# Single-residue variants of a nanobody against a concanavalin A-like lectin/glucanase

The target was a concanavalin A-like lectin/glucanase from Glomeromycetes, possibly a single domain of it.

Target sequence: MTKHIVREWVELISDPISMGKQDQRVFEHADLPTVIDKLSVTIRLKIHNHEPNYATIFHKGTNTDIRTPILQLTPNKSKFHVRFTGNWGSNVGIEELDDGLVVNKWYHIAYTLSDPEKRLDIYVDGEWVGFYCIQNVKTQKVIFNNGPFYVGRSTTHHIGFSGEIWYDLNLQ

Starting nanobody, numbered sequentially: QLQLVESGGGLVQAGGSLRLSCTASGSTYSMGWFRQGPGKEREFVAYIFVSEGYTYYADSVKGRFTISRDNAKNTLYLQMNSLKSEDTAVYYCAASQDSSSSEYVWGKGTRVTVSS

Backbone model:
């Protein structure tokens, strides 16, 4: 049986923008590429400081439990917290990565999540640095959602980051 | 130890309706229904997050099945309408005890048979 895959690239931010921790950019679901069963987000990110709270880079959803996809930085050390929602937990994904971001340095980050392949992967500067495998292909499903895509703080993840960002959104 | 007890299974004719129940002995973060048909692997049916009541359904049951929860009774329901022979299965209640759990707690299951 041939899989039906819809593939689109959307460049949402073509020039770097400055962000404070209370700033956000909002992209409505209807304005984004169609997602069937996988998505990718690529960004370039520079942070100006380490936040004492979880700092949200991007989040799609309107609900505390719905976060496919979400990328955050851990308090104080700014380590990637790379998560999504599945039908077994709202905050699942890659275990803590060991290294945190260095302030005032640019990073190129790719977040890729595939329900057919049952995995989430994260890349930093082209290097594969982490993954999460969904263990049960029949019972465990990625929950995709129709909520807005936020860059910076969202309505349910109230603290963003201070820094600069630009990115292409590729939702499949 | 969290325990889940399903009930409400039985024999029903195609096109009919049935309501399953699952009572949890303790707190749950999220709950769902799964099923295993004859000779098949267990598969997802429907899921609910307790806090805000967000629901999610397998494509094969959308529009026919409704998941709901009575928080006061700590009881999960599955309303199954327009039943088809392919809905014949043992239905399992499952729960997760926190937002990041990698494991379900499973019930023992309740059998649903849809006859033509």
């Amino acid at each position: 049986m041939t899989k039906h895959i819809v593939r689109e690239w959307v460049e949402l931010i073509s020039d770097p923008i400055s962000m404070g921790k209370q700033d956000q950019r909002v992209f409505e679901h209807a304005d984004l590429p169609t997602v069937i069963d996988k998505l990718s987000v690529t960004i370039r990110l520079k942070i100006h400081n380490h936040e004492p709270n979880y700092a949200t880079i991007f989040h799609k959803g309107t609900n505390t439990d719905i976060r496919t996809p979400i990328l955050q930085l851990t308090p104080n050390k700014s380590k990637f917290h790379v998560r999504f929602t599945g039908n077994w937990g709202s905050n699942v994904g890659i275990e803590e990565l060991d290294d945190g971001l260095v302030v005032n340095k640019w990073y190129h980050i790719a977040y890729t999540l595939s329900d057919p392949e049952k995995r989430l992967d994260i890349y930093v500067d082209g290097e594969w640095v982490g993954f999460y495998c969904i263990q049960n292909v029949k019972t465990q499903k990625v929950i995709f959602n129709n909520g807005p895509f936020y860059v910076g703080r969202s309505t349910t993840h109230h603290i963003g980051f201070s820094g600069e960002i630009w990115y292409d959104l590729n939702l499949q | 130890q969290l325990q889940l007890v399903e009930s409400g299974g039985g024999l029903v004719q195609a096109g009919g309706s049935l309501r399953l129940s699952c009572t949890a002995s303790g707190s749950t973060y999220s709950m769902g229904w799964f099923r295993q048909g004859p000779g098949k692997e267990r598969e997802f049916v429907a899921y609910i997050f307790v806090s805000e009541g967000y629901t999610y359904y397998a494509d094969s049951v959308k529009g026919r099945f409704t998941i709901s929860r009575d928080n006061a009774k700590n009881t999960l329901y599955l309303q199954m309408n327009s039943l088809k022979s392919e809905d014949t299965a043992v239905y399992y209640c499952a729960a997760s005890q926190d937002s990041s759990s990698s494991e379900y707690v499973w019930g023992k299951g309740t059998r649903v048979t849809v006859s033509s």

All structures and effects on binding described here were computed, and none was measured experimentally.

## 1. S99→D

Binder S99, in the CDR3 loop, formed backbone-to-backbone hydrogen bonds with target S90 and N91. The S99→D swap gave a better predicted binder, which became the parent sequence.

D99 kept those bonds and also packed against N91. Elsewhere, binder E52 gained contacts with target T64 and D65, while binder Y54, Y56 and S100 lost contacts with target I143, V142 and N91, respectively. The larger side chain may have helped by covering N91, although the accompanying shifts left the cause uncertain.

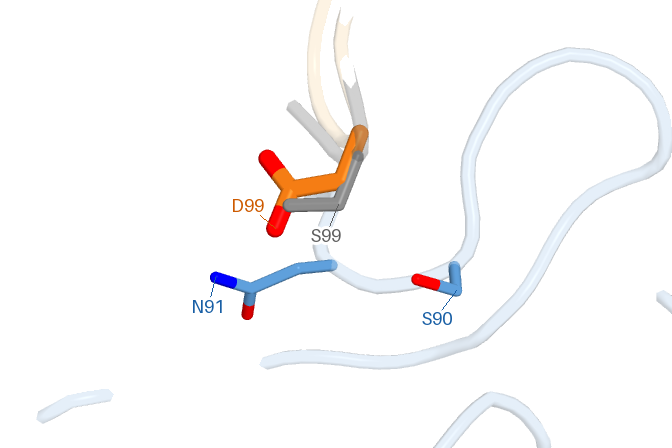
S99→D beside target S90 and N91, with the old side chain in gray, the new one in orange and target residues in blue. Each close-up shows one of several predicted models, with close polar atoms joined by dashes; the description keeps to bonds found in a majority of the models.

## 2. S30→W

Binder S30, in CDR1, only grazed target W88. When S30→W was evaluated, the mutant was predicted to bind far more loosely than the parent sequence and was dropped.

It could not be placed reliably on the target. An indole ring probably needed more room than was available beside W88.

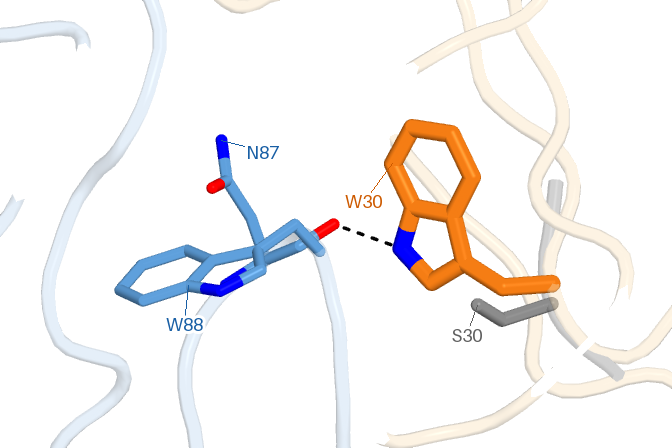
S30→W with target N87 and W88.

## 3. Y47→M

Binder Y47, at the start of CDR2, hydrogen-bonded to the backbone of target N87 and lay against N87 and W88. Against the target, the Y47→M form was predicted to perform worse than the parent sequence, so tyrosine stayed.

M47 still touched N87 but lost the hydrogen bond and the W88 contact. Binder F49 gained packing with target I66, and binder E52 lost its bond to the target D65 backbone. A flexible thioether apparently replaced only part of what the ring and hydroxyl supplied.

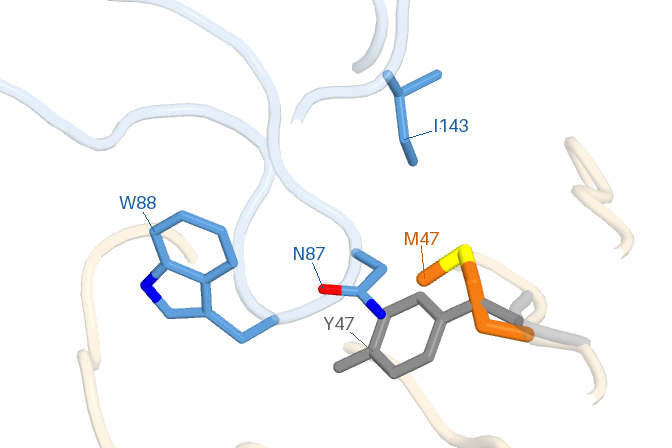
Y47→M with target N87, W88 and I143.

## 4. Y104→W

Binder Y104, in CDR3, hydrogen-bonded to both the backbone and side chain of target N87 and packed against target W88 and Q140. By the model's reckoning, Y104→W was a much weaker binder than the parent sequence, and it was set aside.

No dependable bound arrangement emerged. Tryptophan is aromatic but bulkier and lacks the hydroxyl, so it probably could not reproduce the bonds to N87.

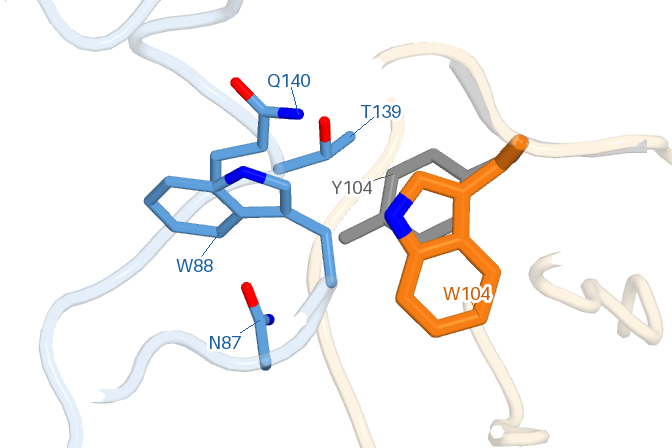
Y104→W laid onto the parent sequence's pose, with target N87, W88, T139 and Q140.

## 5. F49→S

Binder F49, in CDR2, rested on a patch formed by target D65, T85, G89, S90 and I143. F49→S gave a far worse predicted binder and was not kept.

The mutant's position on the target was unresolved. Glycine leaves its backbone accessible to a flat ring, and serine was presumably too small and polar to cover the surface around G89.

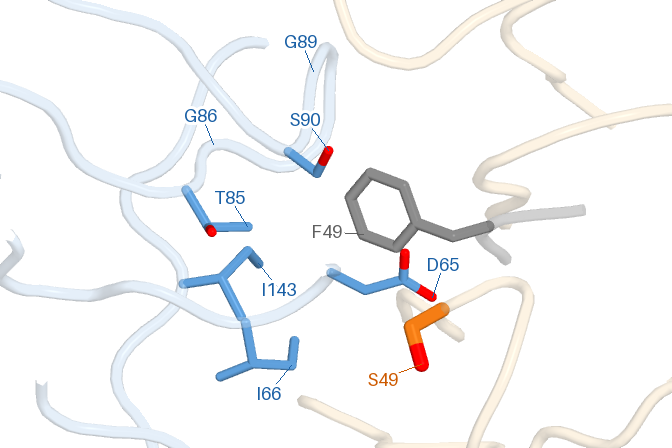
F49→S with the target patch that includes D65, T85, G89, S90 and I143.

## 6. Y104→L

Binder Y104 bonded to target N87 while leaning on target W88 and Q140. On evaluation, Y104→L was computed to bind much more loosely than the parent sequence, which was retained.

L104 contacted only W88. As with Y47→M, binder F49 reached target I66 and binder E52 lost its bond to the target D65 backbone. Hydrophobic contact with W88 seemed insufficient without the N87 bonds and the packing against Q140.

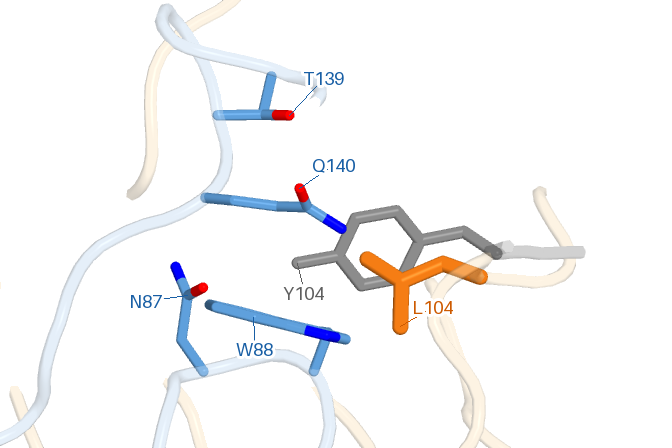
Y104→L with target N87, W88, T139 and Q140.

## 7. F49→W

The phenyl ring of binder F49 spanned target D65, T85, G89, S90 and I143. The F49→W form performed far worse than the parent sequence in the prediction and was discarded.

Its contacts could not be assigned with confidence. Together with the serine result, this suggested a site with a particular size and shape, which a larger aromatic ring could overfill.

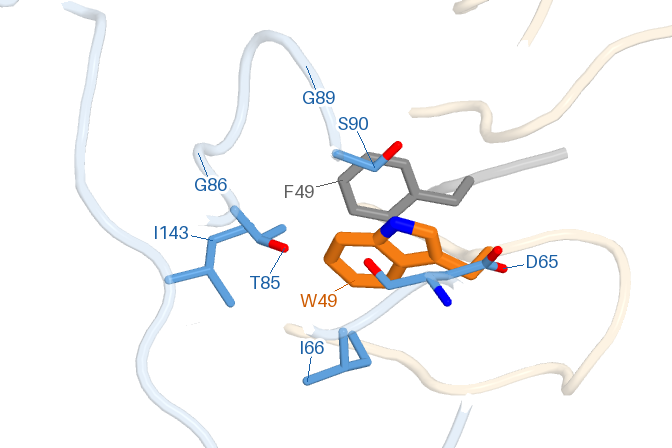
F49→W with surrounding target residues, including D65, T85, G89, S90 and I143.

## 8. S51→T

Binder S51, in CDR2, made marginal contact with target D65. According to the model, S51→T was about as good a binder as the parent sequence, and it was not carried forward.

T51 likewise only brushed D65, so its added methyl group probably found little to pack against. Binder E52 again lost its bond to the D65 backbone, suggesting that this bond mattered little.

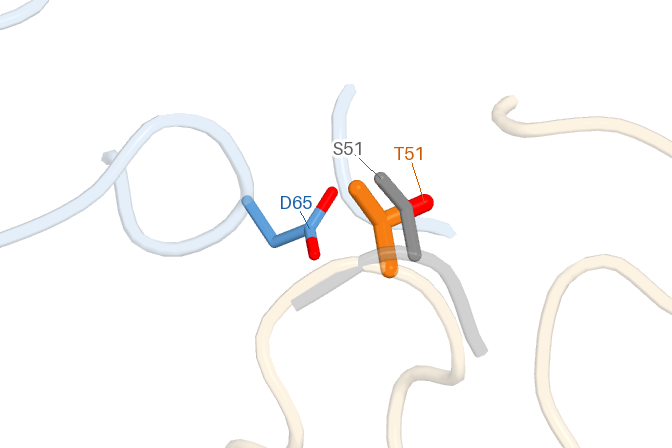
S51→T beside target D65.

## 9. E52→S

Binder E52, in CDR2, packed against target N63 and T64 and hydrogen-bonded to T64 and the D65 backbone, with its carboxylate near that of D65. E52→S gave a better predicted binder and joined S99→D in the parent sequence.

S52 gave up N63 and T64, instead packing against D65 and bonding to it through both backbone and side chain. Replacing a repelling negative charge with a small hydrogen-bond donor probably outweighed the lost contacts.

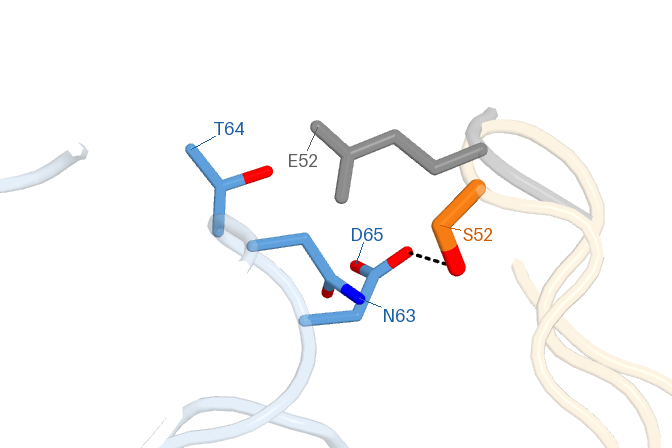
E52→S with target N63, T64 and D65.

## 10. S96→F

The side chain of binder S96, early in CDR3, hydrogen-bonded to the backbone of target W88. When S96→F was assessed, its predicted binding was far looser than that of the parent sequence, and serine was kept.

No reliable complex was obtained. A phenyl ring cannot replace that hydrogen bond, and its bulk may have held the target loop away.

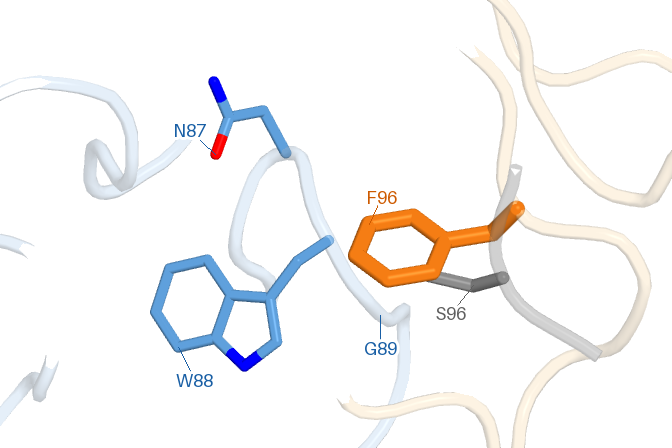
S96→F with target N87, W88 and G89.

## 11. S96→R

Binder S96, with its short link to the target W88 backbone, was also exchanged for arginine. Against the target, the S96→R form was computed to perform far worse than the parent sequence and was dropped.

Its binding geometry was also uncertain. Arginine donates hydrogen bonds readily, so polarity alone appeared insufficient. Both swaps were consistent with a tight space suited to a small residue.

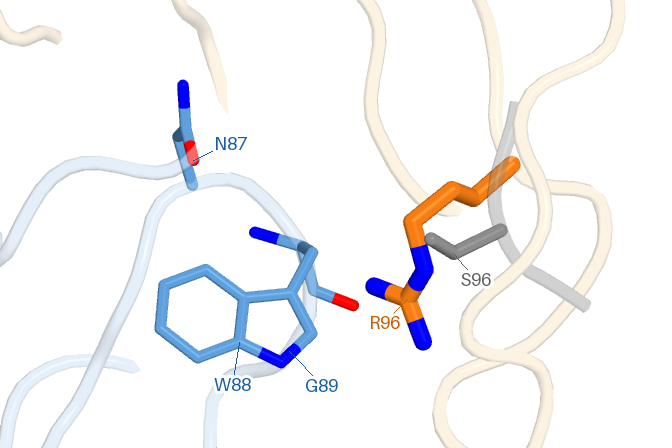
S96→R with target N87, W88 and G89.

## 12. Y104→F

In the current parent sequence, binder Y104 hydrogen-bonded to target N87 and packed against N87, W88 and Q140. The model rated Y104→F a much weaker binder, and tyrosine remained.

F104 still lay against N87 and W88 but lost the hydrogen bonds and the Q140 contact. Because this swap removed only the hydroxyl, it pointed to that group as the key feature, one that tryptophan and leucine also lacked.

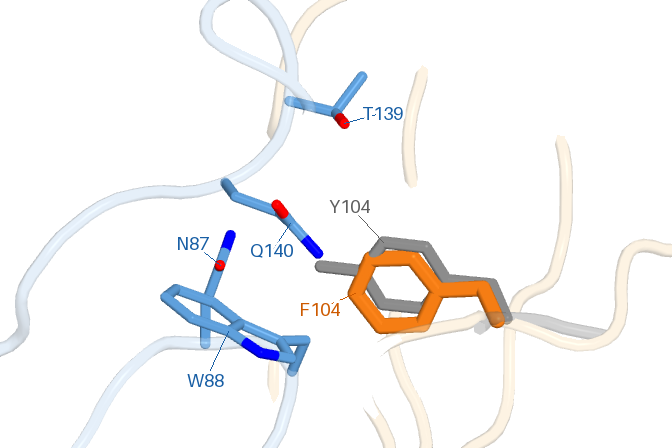
Y104→F with target N87, W88, T139 and Q140.

## 13. S102→P

Binder S102, in CDR3, hydrogen-bonded through its backbone to target Q140. S102→P gave a better predicted binder and was added to the parent sequence alongside S99→D and E52→S.

P102 preserved that bond and gained packing against target Q135. Proline has no amide hydrogen, but its carbonyl can still accept a hydrogen bond. The new contact probably helped, and the ring may also have stiffened the loop in a suitable shape.

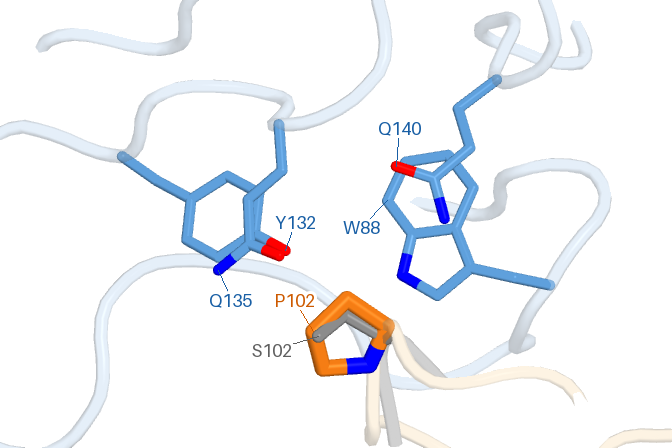
S102→P with target W88, Y132, Q135 and Q140.

## 14. F49→I

Binder F49 still covered target D65, T85, G89, S90 and I143. Evaluation of F49→I predicted a far looser binder than the parent sequence, and the swap was not adopted.

The model did not settle on a bound orientation. Isoleucine is hydrophobic but branched and shorter, so this result, like those for serine and tryptophan, implied that the size and flatness of the phenyl ring mattered.

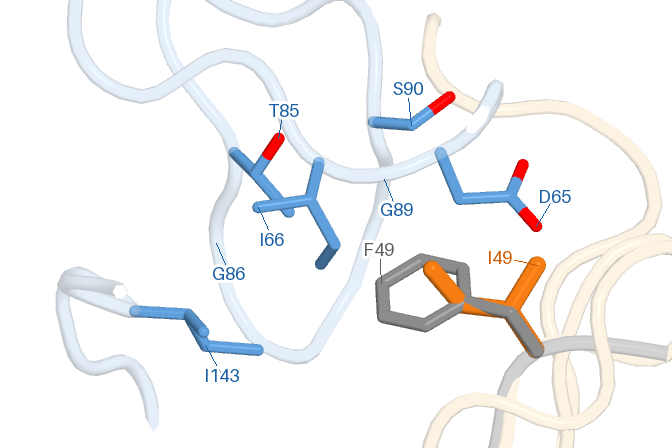
F49→I laid onto the parent sequence's pose, with target residues including D65, T85, G89, S90 and I143.

## 15. S51→H

Binder S51 remained at the fringe of target D65. The S51→H form was predicted to perform roughly on a par with the parent sequence, which stayed unchanged.

H51 made no persistent contact with the target. The tolerance of both histidine and threonine suggested that this side chain had spare room and contributed little.

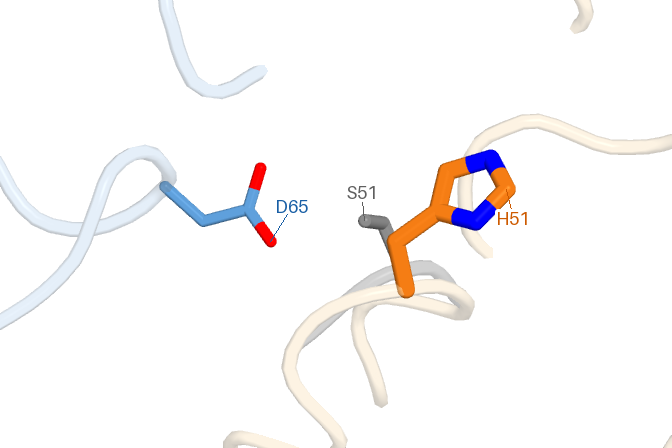
S51→H beside target D65.

## 16. M31→E

Binder M31, at the end of CDR1, had no consistent contact with the target. By the model's estimate, M31→E bound about as well as the parent sequence, and methionine was retained.

E31 did not engage the target either, which probably explained the neutral outcome. This position often faces a nanobody's core, so the result did not establish that the fold would tolerate a charge there.

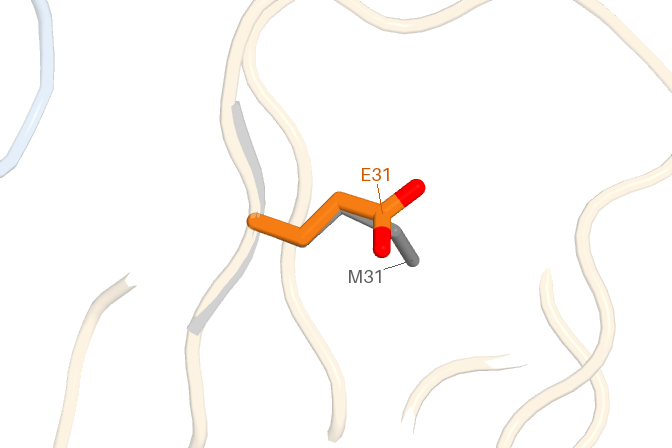
M31→E, with no target residue near enough to be drawn.

## 17. Y56→K

Binder Y56, on the strand leaving the CDR2 loop, rested against target I143. Y56→K gave a far worse predicted binder and was rejected.

No trustworthy placement was found. Charged, flexible lysine was probably a poor partner for the nonpolar I143, although that contact alone did not readily explain so large a drop.

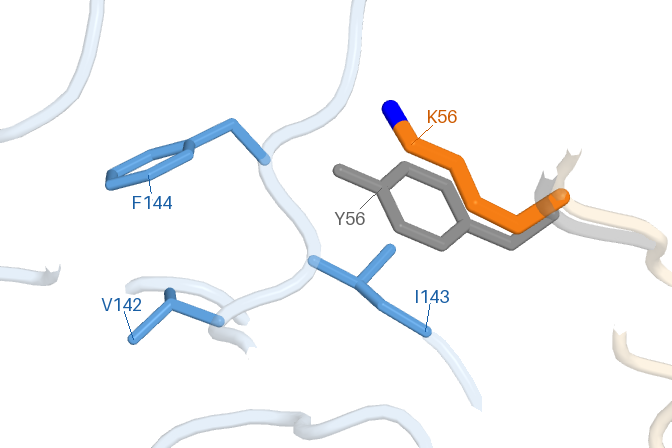
Y56→K with target V142, I143 and F144.

## Final design and the target's preferences

The best design was E52→S + S99→D + S102→P. It was predicted to bind far better than the starting nanobody, and its interface was modelled with confidence.

Final sequence: QLQLVESGGGLVQAGGSLRLSCTASGSTYSMGWFRQGPGKEREFVAYIFVSSGYTYYADSVKGRFTISRDNAKNTLYLQMNSLKSEDTAVYYCAASQDDSSPEYVWGKGTRVTVSS

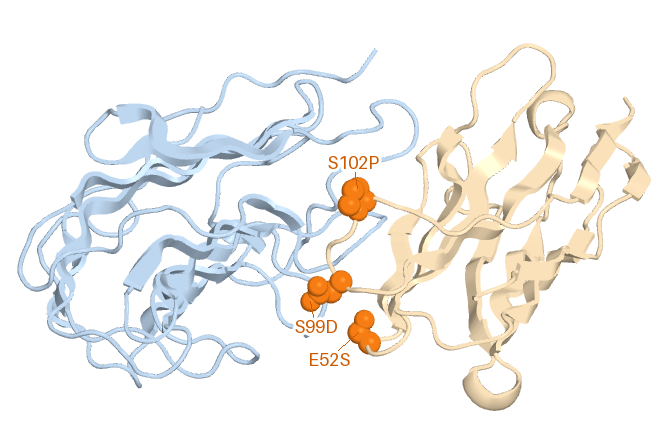
The final complex, with the target in pale blue, the binder in pale orange and side chains that differ from the start as orange spheres.

The predictions favored a binder fitted closely around the target loop from T85 to N91. The most demanding binder positions were 104, where the tyrosine hydroxyl bonded to target N87; 49, where phenylalanine covered the patch around target G89; and 96, where a small serine reached the target W88 backbone. Tyrosine was also preferred to lysine at binder position 56, against target I143, and to methionine at 47, against target N87 and W88. Binder Y29, F34, E41, R42, F44 and Y54 made further contacts but were not varied.

Around this core, the predictions favored a small neutral hydrogen-bond donor at binder position 52 facing target D65, aspartate at 99 against target N91, and proline at 102 against target Q135. Binder positions 31 and 51 were indifferent to the swaps tried. The binder features to avoid, by these predictions, were bulk at 30 or 96, a negative charge at 52, a different size or shape at 49, and loss of the hydroxyl at 104.